Interviewer: The starting design is an 82-residue minibinder: SEKEEAKEELREAMEEFREEHDPDDPRVQELLSVLEELLAAPADDLARINGKLDEAEELAAEIEGSLVVFRALMRFEQAFFS

Its target is a sequence from the transposase of transposon Tn916: MLILTNRNHKTGGKYPKDDFPSPIVEGHQSARENNMPRPSKTLSDACQSWLKSCERNELERSTMKAYRSHARIHIEPKIGDLLLTTLSRGDVRDFMDDLVDNGVSLAQVKKIMVSLRAILTEAVEREWASHNVAAEIKVKRSARKDGKRVVVPTKHEIRSIIENAPASHRAMFITAIFTGMRISELRGLAWEAVDFDRKVIRVCQRADEYCEIGLPKSRAGTREIPMAPTVFSELSIWQKNAPESALGLVFPNSVGKVQNYSNIYNRVFKPMLVAEGIVGENGQAKFGIHALRHAAASLFIEQAWNPKKIQTLLGHASITMTMDVYGHLFENAEEDVSMFEKLDRELMDAGVSETLCMGFSPCG

The predicted pose of the binder on its target:
């Protein structure tokens, strides 16, 4: 007696179990219990069926190229031989973990998993599998341990830049470091926005990639930034030496026009970093000019400035973005212990004579 | 390459951002348009890449729930400017 492929997708929950060693029914296989033996279908068979279905739907060429790559390069070589009737949630998790361990980016892993879920949906529609074991598996890990961190200049590197910046761009780089202004805002900065009496810089325009002056794209982009004493001094000196500019620019090129970003980077910033030994593993400049803004943000956080003030100065939507990226720069386990020792002394010294906790926490 | 990884991370961030935002919001549309221009820029056109990075960061600052895009932009900048 053939009875149906009653599939025990028990209850339809997210992960109903490793479902598939069915059959089950007492005296008669009426509800279950044994599905008629079917040709054993592999995950590779589901990949092929899914790809043919996508071809029939005439998907865009770039989409089809990606889907073929997911199936043939990533899925089939690793788990394509597994039988759909025994494929488990654990097998899918192991596959996902293996992609990460072999250096596949999180972005690519997520796309491959979307394809795998679609392949298993095809398998369910063809009754080759009873349910989609990948349906609820999410790629949530930051299993990447490497280049996803933003490189922020160290204090030592920043001091080196301040000390060694060439005269032509010294005021620009010092202003970037102390204000966190975007390089496009510095390139578009006009003298009328520098108020030496109030000691503030008003950020109210920027230069685009075509060297055209324009307004900020956001309301948060229009802001006032107080000048640190060093910025005030360097801009005062620079004002006497800056090229004349019909646009009134603080940092014009030698003919008084907006400086091109590539010229600042390639002719000045990059050679300066290389000369200072601020280089990556390939011997090239360790970071771009925008890193000075990252350094400013990092320094503001280190000074424990009010998070709302940091957001305002940088024109950011959220300090969480800055802390998420830069927070690792402030981790110091020995400093943390010293802070608790200080708290302990403050609370306990009211009744305790001069017993001091000396010499705790050598750095490093 | 790190540049191709950064592009792919940005595309993923854009997909996640689209899922979480109203597709008819003009600010969302403008940010996504700038991000597409950034992805399309030639890798050696540093002025365009920098200009679009700055523009995208500024637009994202006005939109709640843009952290995933902001993080991808920072990694993109790192990859393209060493």
């Amino acid at each position: 007696m053939l009875i149906l492929t009653n599939r025990n997708h028990k209850t339809g929950g997210k992960y109903p179990k490793d479902d598939f060693p069915s059959p089950i029914v007492e005296g008669h296989q009426s509800a279950r219990e044994n599905n008629m033996p079917r040709p054993s279908k592999t995950l590779s068979d589901a990949c092929q069926s899914w790809l043919k279905s996508c071809e029939r739907n005439e998907l865009e060429r770039s989409t089809m190229k990606a889907y073929r790559s997911h199936a043939r390069i990533h899925i089939e070589p690793k788990i394509g031989d597994l039988l759909l009737t025994t494929l488990s949630r654990g097998d899918v998790r192991d596959f996902m973990d293996d992609l990460v361990d072999n250096g596949v980016s999180l972005a690519q892993v997520k796309k491959i998993m979307v394809s795998l879920r679609a392949i298993l949906t095809e398998a369910v529609e063809r009754e080759w599998a009873s349910h989609n074991v990948a349906a609820e598996i999410k790629v949530k890990r930051s299993a990447r341990k490497d280049g996803k961190r933003v490189v922020v200049p160290t204090k030592h590197e920043i001091r080196s830049i301040i000390e060694n910046a060439p005269a032509s761009h010294r005021a620009m780089f010092i202003t970037a470091i102390f204000t966190g202004m975007r390089i496009s805002e510095l390139r578009g900065l006009a003298w009328e926005a520098v108020d030496f009496d109030r000691k503030v810089i008003r950020v109210c325009q920027r230069a685009d990639e075509y060297c055209e002056i324009g307004l900020p794209k956001s309301r948060a982009g229009t802001r006032e930034i107080p000048m640190a004493p060093t910025v005030f001094s360097e801009l005062s000196i620079w004002q006497k030496n800056a090229p004349e500019s019909a646009l009134g620019l603080v940092f014009p090129n030698s003919v008084g026009k907006v400086q091109n970003y590539s010229n600042i980077y390639n002719r000045v910033f990059k050679p300066m970093l290389v000369a200072e030994g601020i280089v990556g593993e390939n011997g090239q400049a360790k970071f771009g000019i925008h890193a000075l803004r990252h350094a400013a943000a990092s320094l503001f956080i280190e000074q424990a400035w009010n998070p709302k003030k940091i957001q305002t100065l940088l024109g950011h939507a959220s300090i969480t973005m800055t802390m998420d990226v830069y927070g690792h720069l402030f981790e110091n386990a020995e400093e943390d212990v010293s802070m608790f020792e200080k708290l302990d002394r403050e609370l306990m010294d009211a009744g305790v004579s001069e017993t001091l906790c000396m010499g705790f926490s050598p750095c490093g | 390459s790190e540049k191709e990884e950064a592009k792919e991370e940005l595309r993923e961030a854009m997909e996640e951002f689209r899922e979480e935002h109203d597709p008819d919001d003009p600010r969302v549309q403008e940010l996504l348009s700038v991000l597409e221009e950034l992805l399309a820029a030639p890798a050696d056109d540093l002025a365009r890449i920098n200009g679009k990075l700055d523009e995208a960061e500024e637009l994202a600052a006005e939109i709640e729930g843009s952290l995933v895009v902001f993080r991808a932009l920072m990694r993109f900048e790192q990859a393209f400017f060493s």

How does the binder sit?

Designer: Mainly on its third and fourth helices. Helix 3 presents acidic side chains to the target's R182, R206, K217 and R293, while helix 4 lies against target V150, H294 and M321. All structures and binding effects here are computed estimates, untested by experiment.

Interviewer: What does N50D do in helix 3, where the asparagine rests against target Y261?

Designer: It ranks about the same, so the starting design remains the incumbent. Aspartate keeps that contact and adds a hydrogen bond to target H290, with no evident benefit.

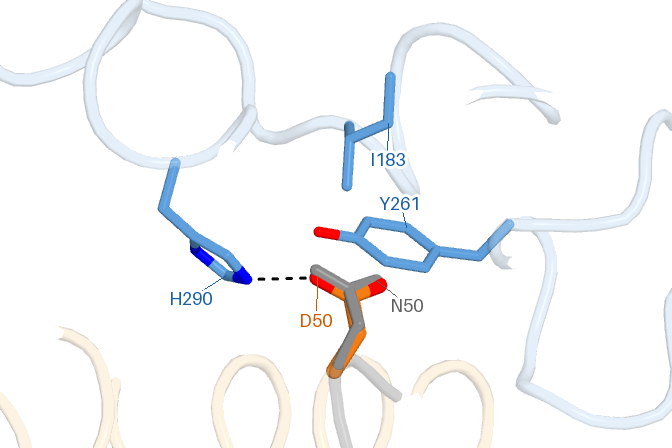
N50D beside target I183, Y261 and H290, with the old side chain gray, the new one orange and target residues blue. In every panel, a dashed line is a polar contact in that particular model; only those that persist from model to model count as bonds in the text.

Interviewer: And E62D, further along that helix? The glutamate touches target S218.

Designer: That is a predicted gain and becomes the incumbent. Aspartate touches both S218 and A317 of the target, though helix 4 loses contacts with target M321 and D324. The shorter acid may fit more comfortably, but the contacts don't settle why.

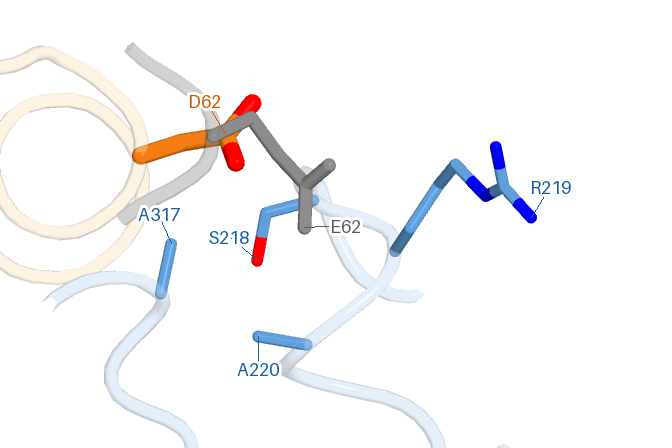
E62D with target S218, R219, A220 and A317.

Interviewer: G51, also in helix 3, only grazes target E209. What about G51K?

Designer: The variant ranks far worse and is dropped. It has no reliable modeled placement, so there are no contacts to interpret. Perhaps a long, positive side chain is hard to accommodate here.

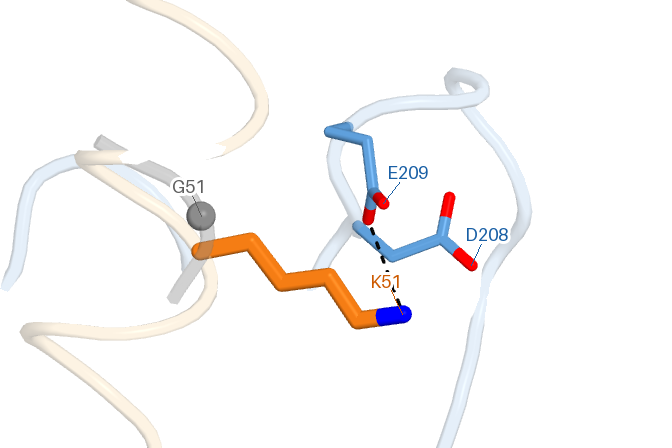
G51K near target D208 and E209.

Interviewer: What if that same glycine takes the edit G51F?

Designer: It is predicted to bind better and is carried forward. The ring lies across target S184 and the stretch from R206 to E209, probably filling space that glycine left empty. Binder E55 also gains a salt bridge to target R206, while binder E77 loses hydrogen bonds to target H290 and H294.

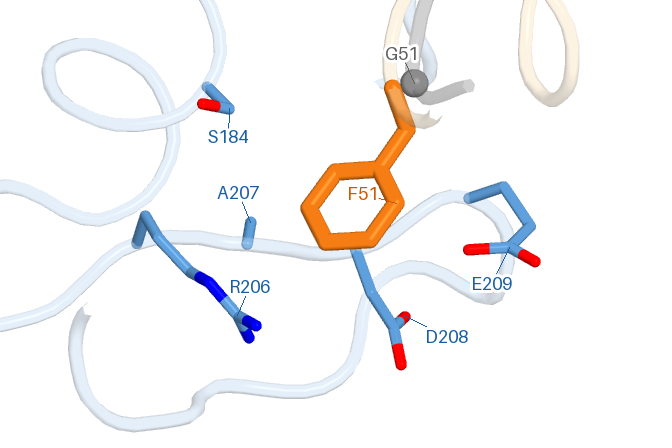
G51F with target S184 and R206 through E209.

Interviewer: In helix 4, M74 nestles among target V150, H294, V325 and Y326. How does M74Q fare?

Designer: It is expected to hurt, so methionine stays. Glutamine loses V325 and Y326, although binder R71 gains a hydrogen bond to the backbone of target D324. A polar amide probably suits this largely hydrophobic patch less well.

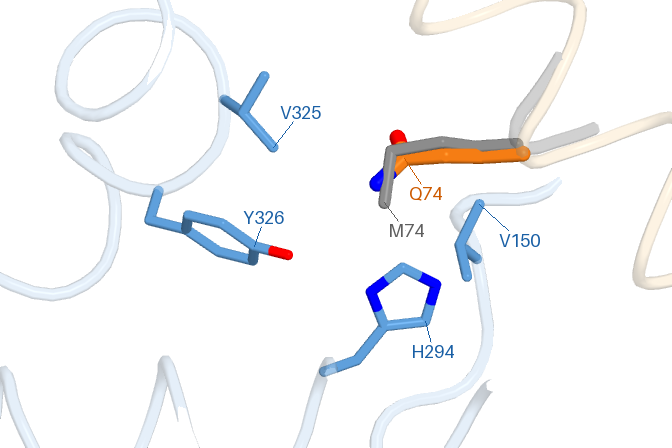
M74Q with target V150, H294, V325 and Y326.

Interviewer: Back in helix 3, D54 touches target R182 and hydrogen-bonds to target S184, including its backbone. What comes of D54E?

Designer: The edit is expected to enhance affinity and joins the incumbent. Glutamate keeps those contacts and also bonds to the backbone of target I183. Its extra methylene plausibly brings the carboxylate within better reach of the backbone NH groups. Elsewhere, binder E16 pairs with target R141, and binder E77 regains its bond to target H294.

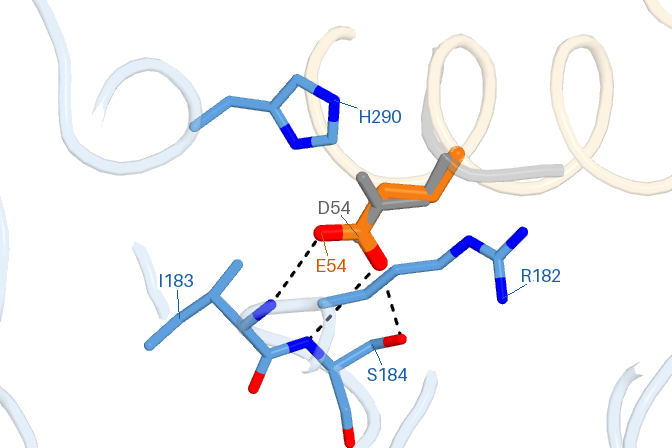
D54E with target R182, I183, S184 and H290.

Interviewer: And D62K? In this incumbent, the aspartate has no persistent target contact.

Designer: A predicted loss, so aspartate is retained. Lysine touches target A317, but binder L59 loses contact with target K217. A positive charge may be unwelcome beside the target loop carrying K217 and R219, since charges interact without touching.

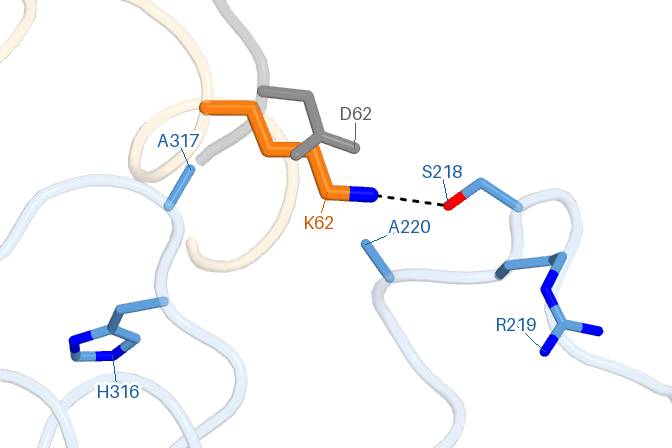
D62K near target S218, R219, H316 and A317.

Interviewer: F70 in helix 4 leans on target M321. What does F70M change?

Designer: The ranking hardly moves, and the incumbent keeps phenylalanine. Methionine touches target M321 and V325, suggesting that either hydrophobic side chain can serve.

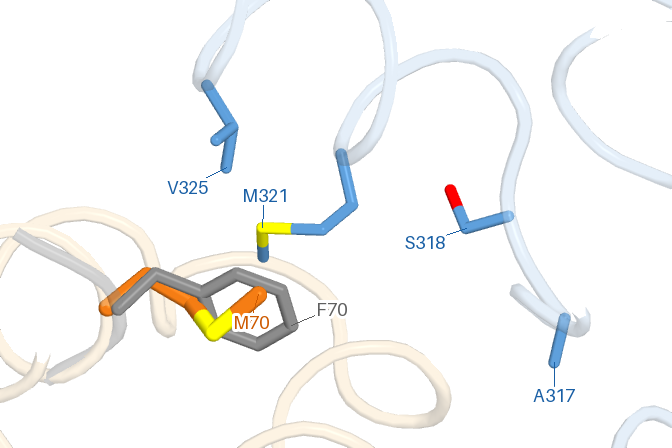
F70M with target A317, S318, M321 and V325.

Interviewer: What about E54W, replacing the glutamate that meets target R182, I183 and S184?

Designer: That brings a large predicted loss and is discarded. No dependable bound arrangement emerges. Tryptophan is probably too bulky for the site, and it cannot accept hydrogen bonds as a carboxylate does.

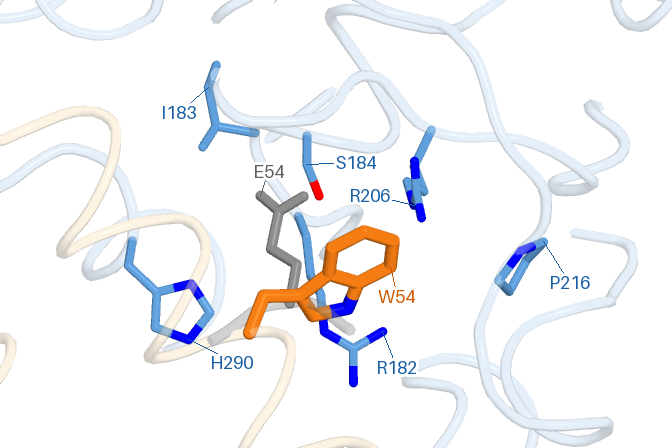
E54W with target R182, I183, S184, R206, P216 and H290.

Interviewer: A61 in helix 3 sits against target H316. How does A61G compare?

Designer: It comes out about level, so alanine stays. Glycine makes backbone-to-backbone hydrogen bonds with target A317 and S318, and binder R71 reaches target D146. Losing the methyl contact and some helix stability may offset those additions.

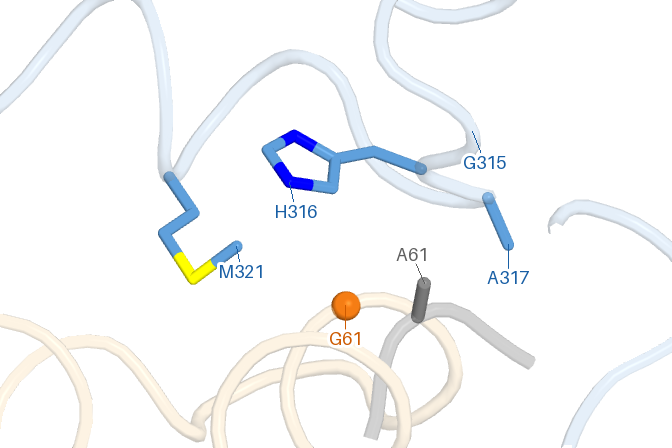
A61G near target G315, H316, A317 and M321.

Interviewer: And V68Q, where the helix 4 valine contacts target R141?

Designer: Predicted binding is essentially unchanged, and the incumbent stands. Glutamine only brushes target R141 and D146, and binder E16 loses its salt bridge to R141. These contacts may therefore contribute little.

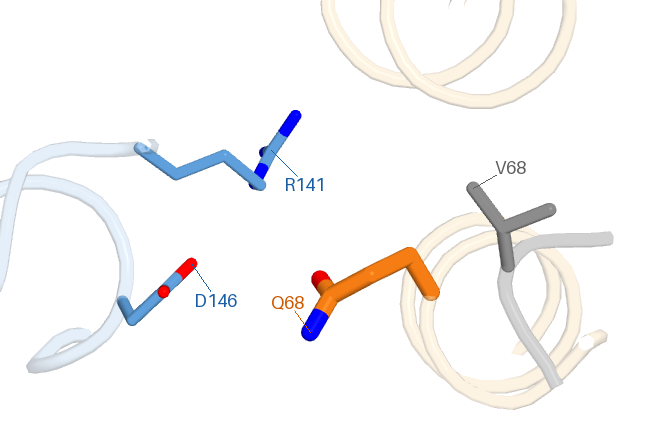
V68Q with target R141 and D146.

Interviewer: The binder's F51 covers target S184 and R206 through E209. What happens with F51L?

Designer: This variant is predicted to bind worse, so phenylalanine remains. Leucine reaches only target D208 and E209, and binder E12 loses contact with target A107. Hydrophobicity alone seems insufficient: the broad, flat ring spans a surface that leucine only partly covers.

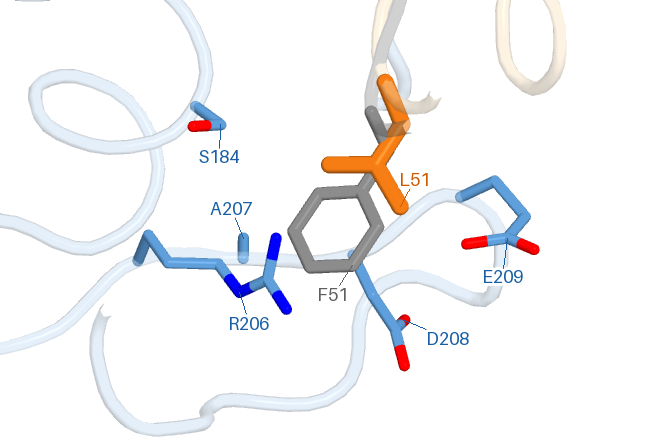
F51L with target S184 and R206 through E209.

Interviewer: A47 in helix 3 makes glancing contact with target E209, Y261 and S262. What does A47S do?

Designer: It ranks roughly even with the incumbent and is not adopted. Serine hydrogen-bonds to target N260 and S262, while the salt bridge from binder E16 to target R141 disappears. The new bonds may merely replace bonds to water.

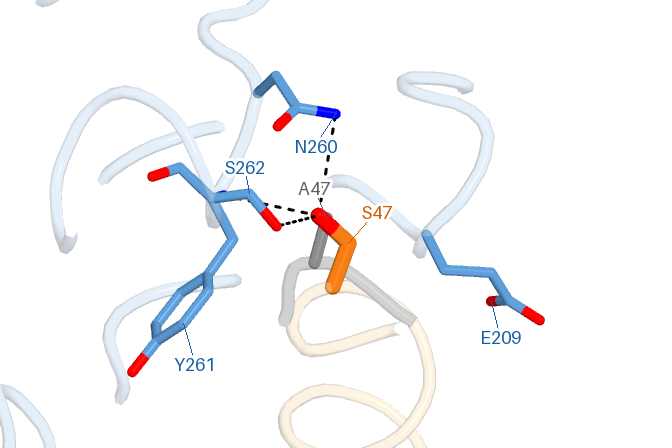
A47S with target E209, N260, Y261 and S262.

Interviewer: How about E54Q? The glutamate rests against target R182 and bonds to I183 and S184 beside it.

Designer: It is expected to reduce affinity sharply, so glutamate stays. Glutamine keeps the R182 and S184 contacts but loses the I183 backbone bond, and binder E12 parts from target A107. Because the two side chains are nearly the same size, the charged carboxylate is probably what matters.

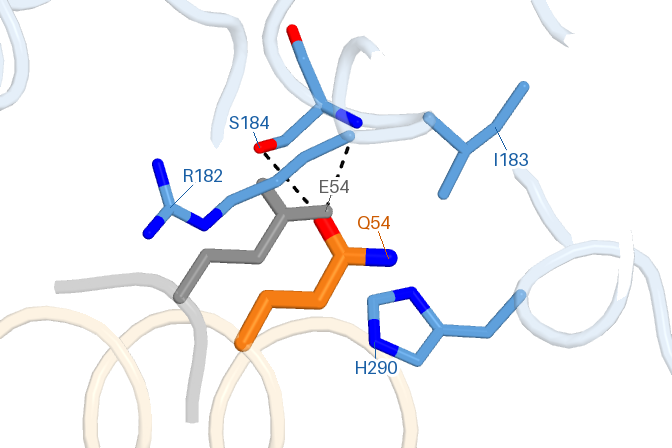
E54Q with target R182, I183, S184 and H290.

Interviewer: L67 in helix 4 touches target M321. What follows from L67V?

Designer: There is no appreciable predicted change, and leucine is kept. Valine touches target D324 instead, which suggests some tolerance at this position.

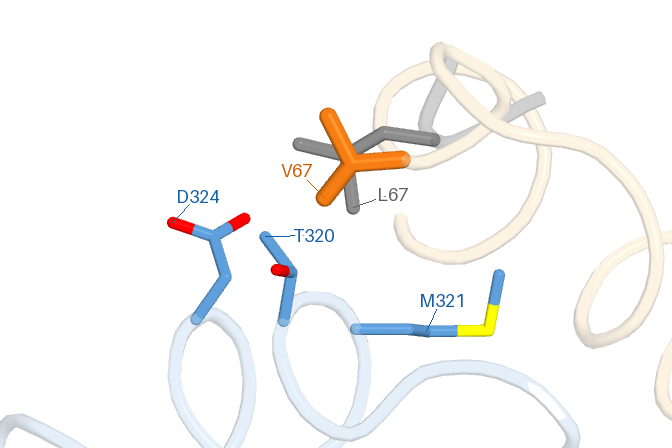
L67V near target T320, M321 and D324.

Interviewer: Which design is best overall?

Designer: The incumbent carrying G51F, D54E and E62D. It ranks far better than the start, and its interface is predicted with confidence. Its sequence is: SEKEEAKEELREAMEEFREEHDPDDPRVQELLSVLEELLAAPADDLARINFKLEEAEELAADIEGSLVVFRALMRFEQAFFS

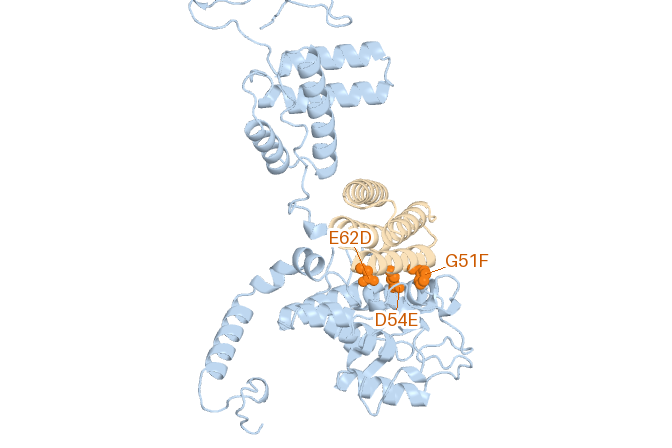
The whole final complex, with the target pale blue, the binder pale orange and the side chains changed by G51F, D54E and E62D as orange spheres.

Interviewer: So what does this target want from a binder?

Designer: The predictions favor an acidic helix 3 bearing a broad aromatic ring. At binder position 54 they prefer glutamate, which reaches the backbone of target I183 and S184 beside R182. At binder position 51 they prefer phenylalanine, spread over the target's R206 to E209 stretch, and at 62 aspartate, for less clear reasons. Binder E55, E57 and E58 also engage the target's basic residues, though no variant tests them.

On helix 4, the predictions favor methionine over glutamine at position 74, against target V150, V325 and Y326, while 67 and 70 tolerate the hydrophobic swaps tried. Extra hydrogen bonds at binder positions 47, 50 and 61 bring no predicted advantage. The changes to avoid, by these predictions, are lysine at 62, leucine at 51 and a polar amide at 74, and above all lysine at 51 or a neutral amide or bulky ring at 54.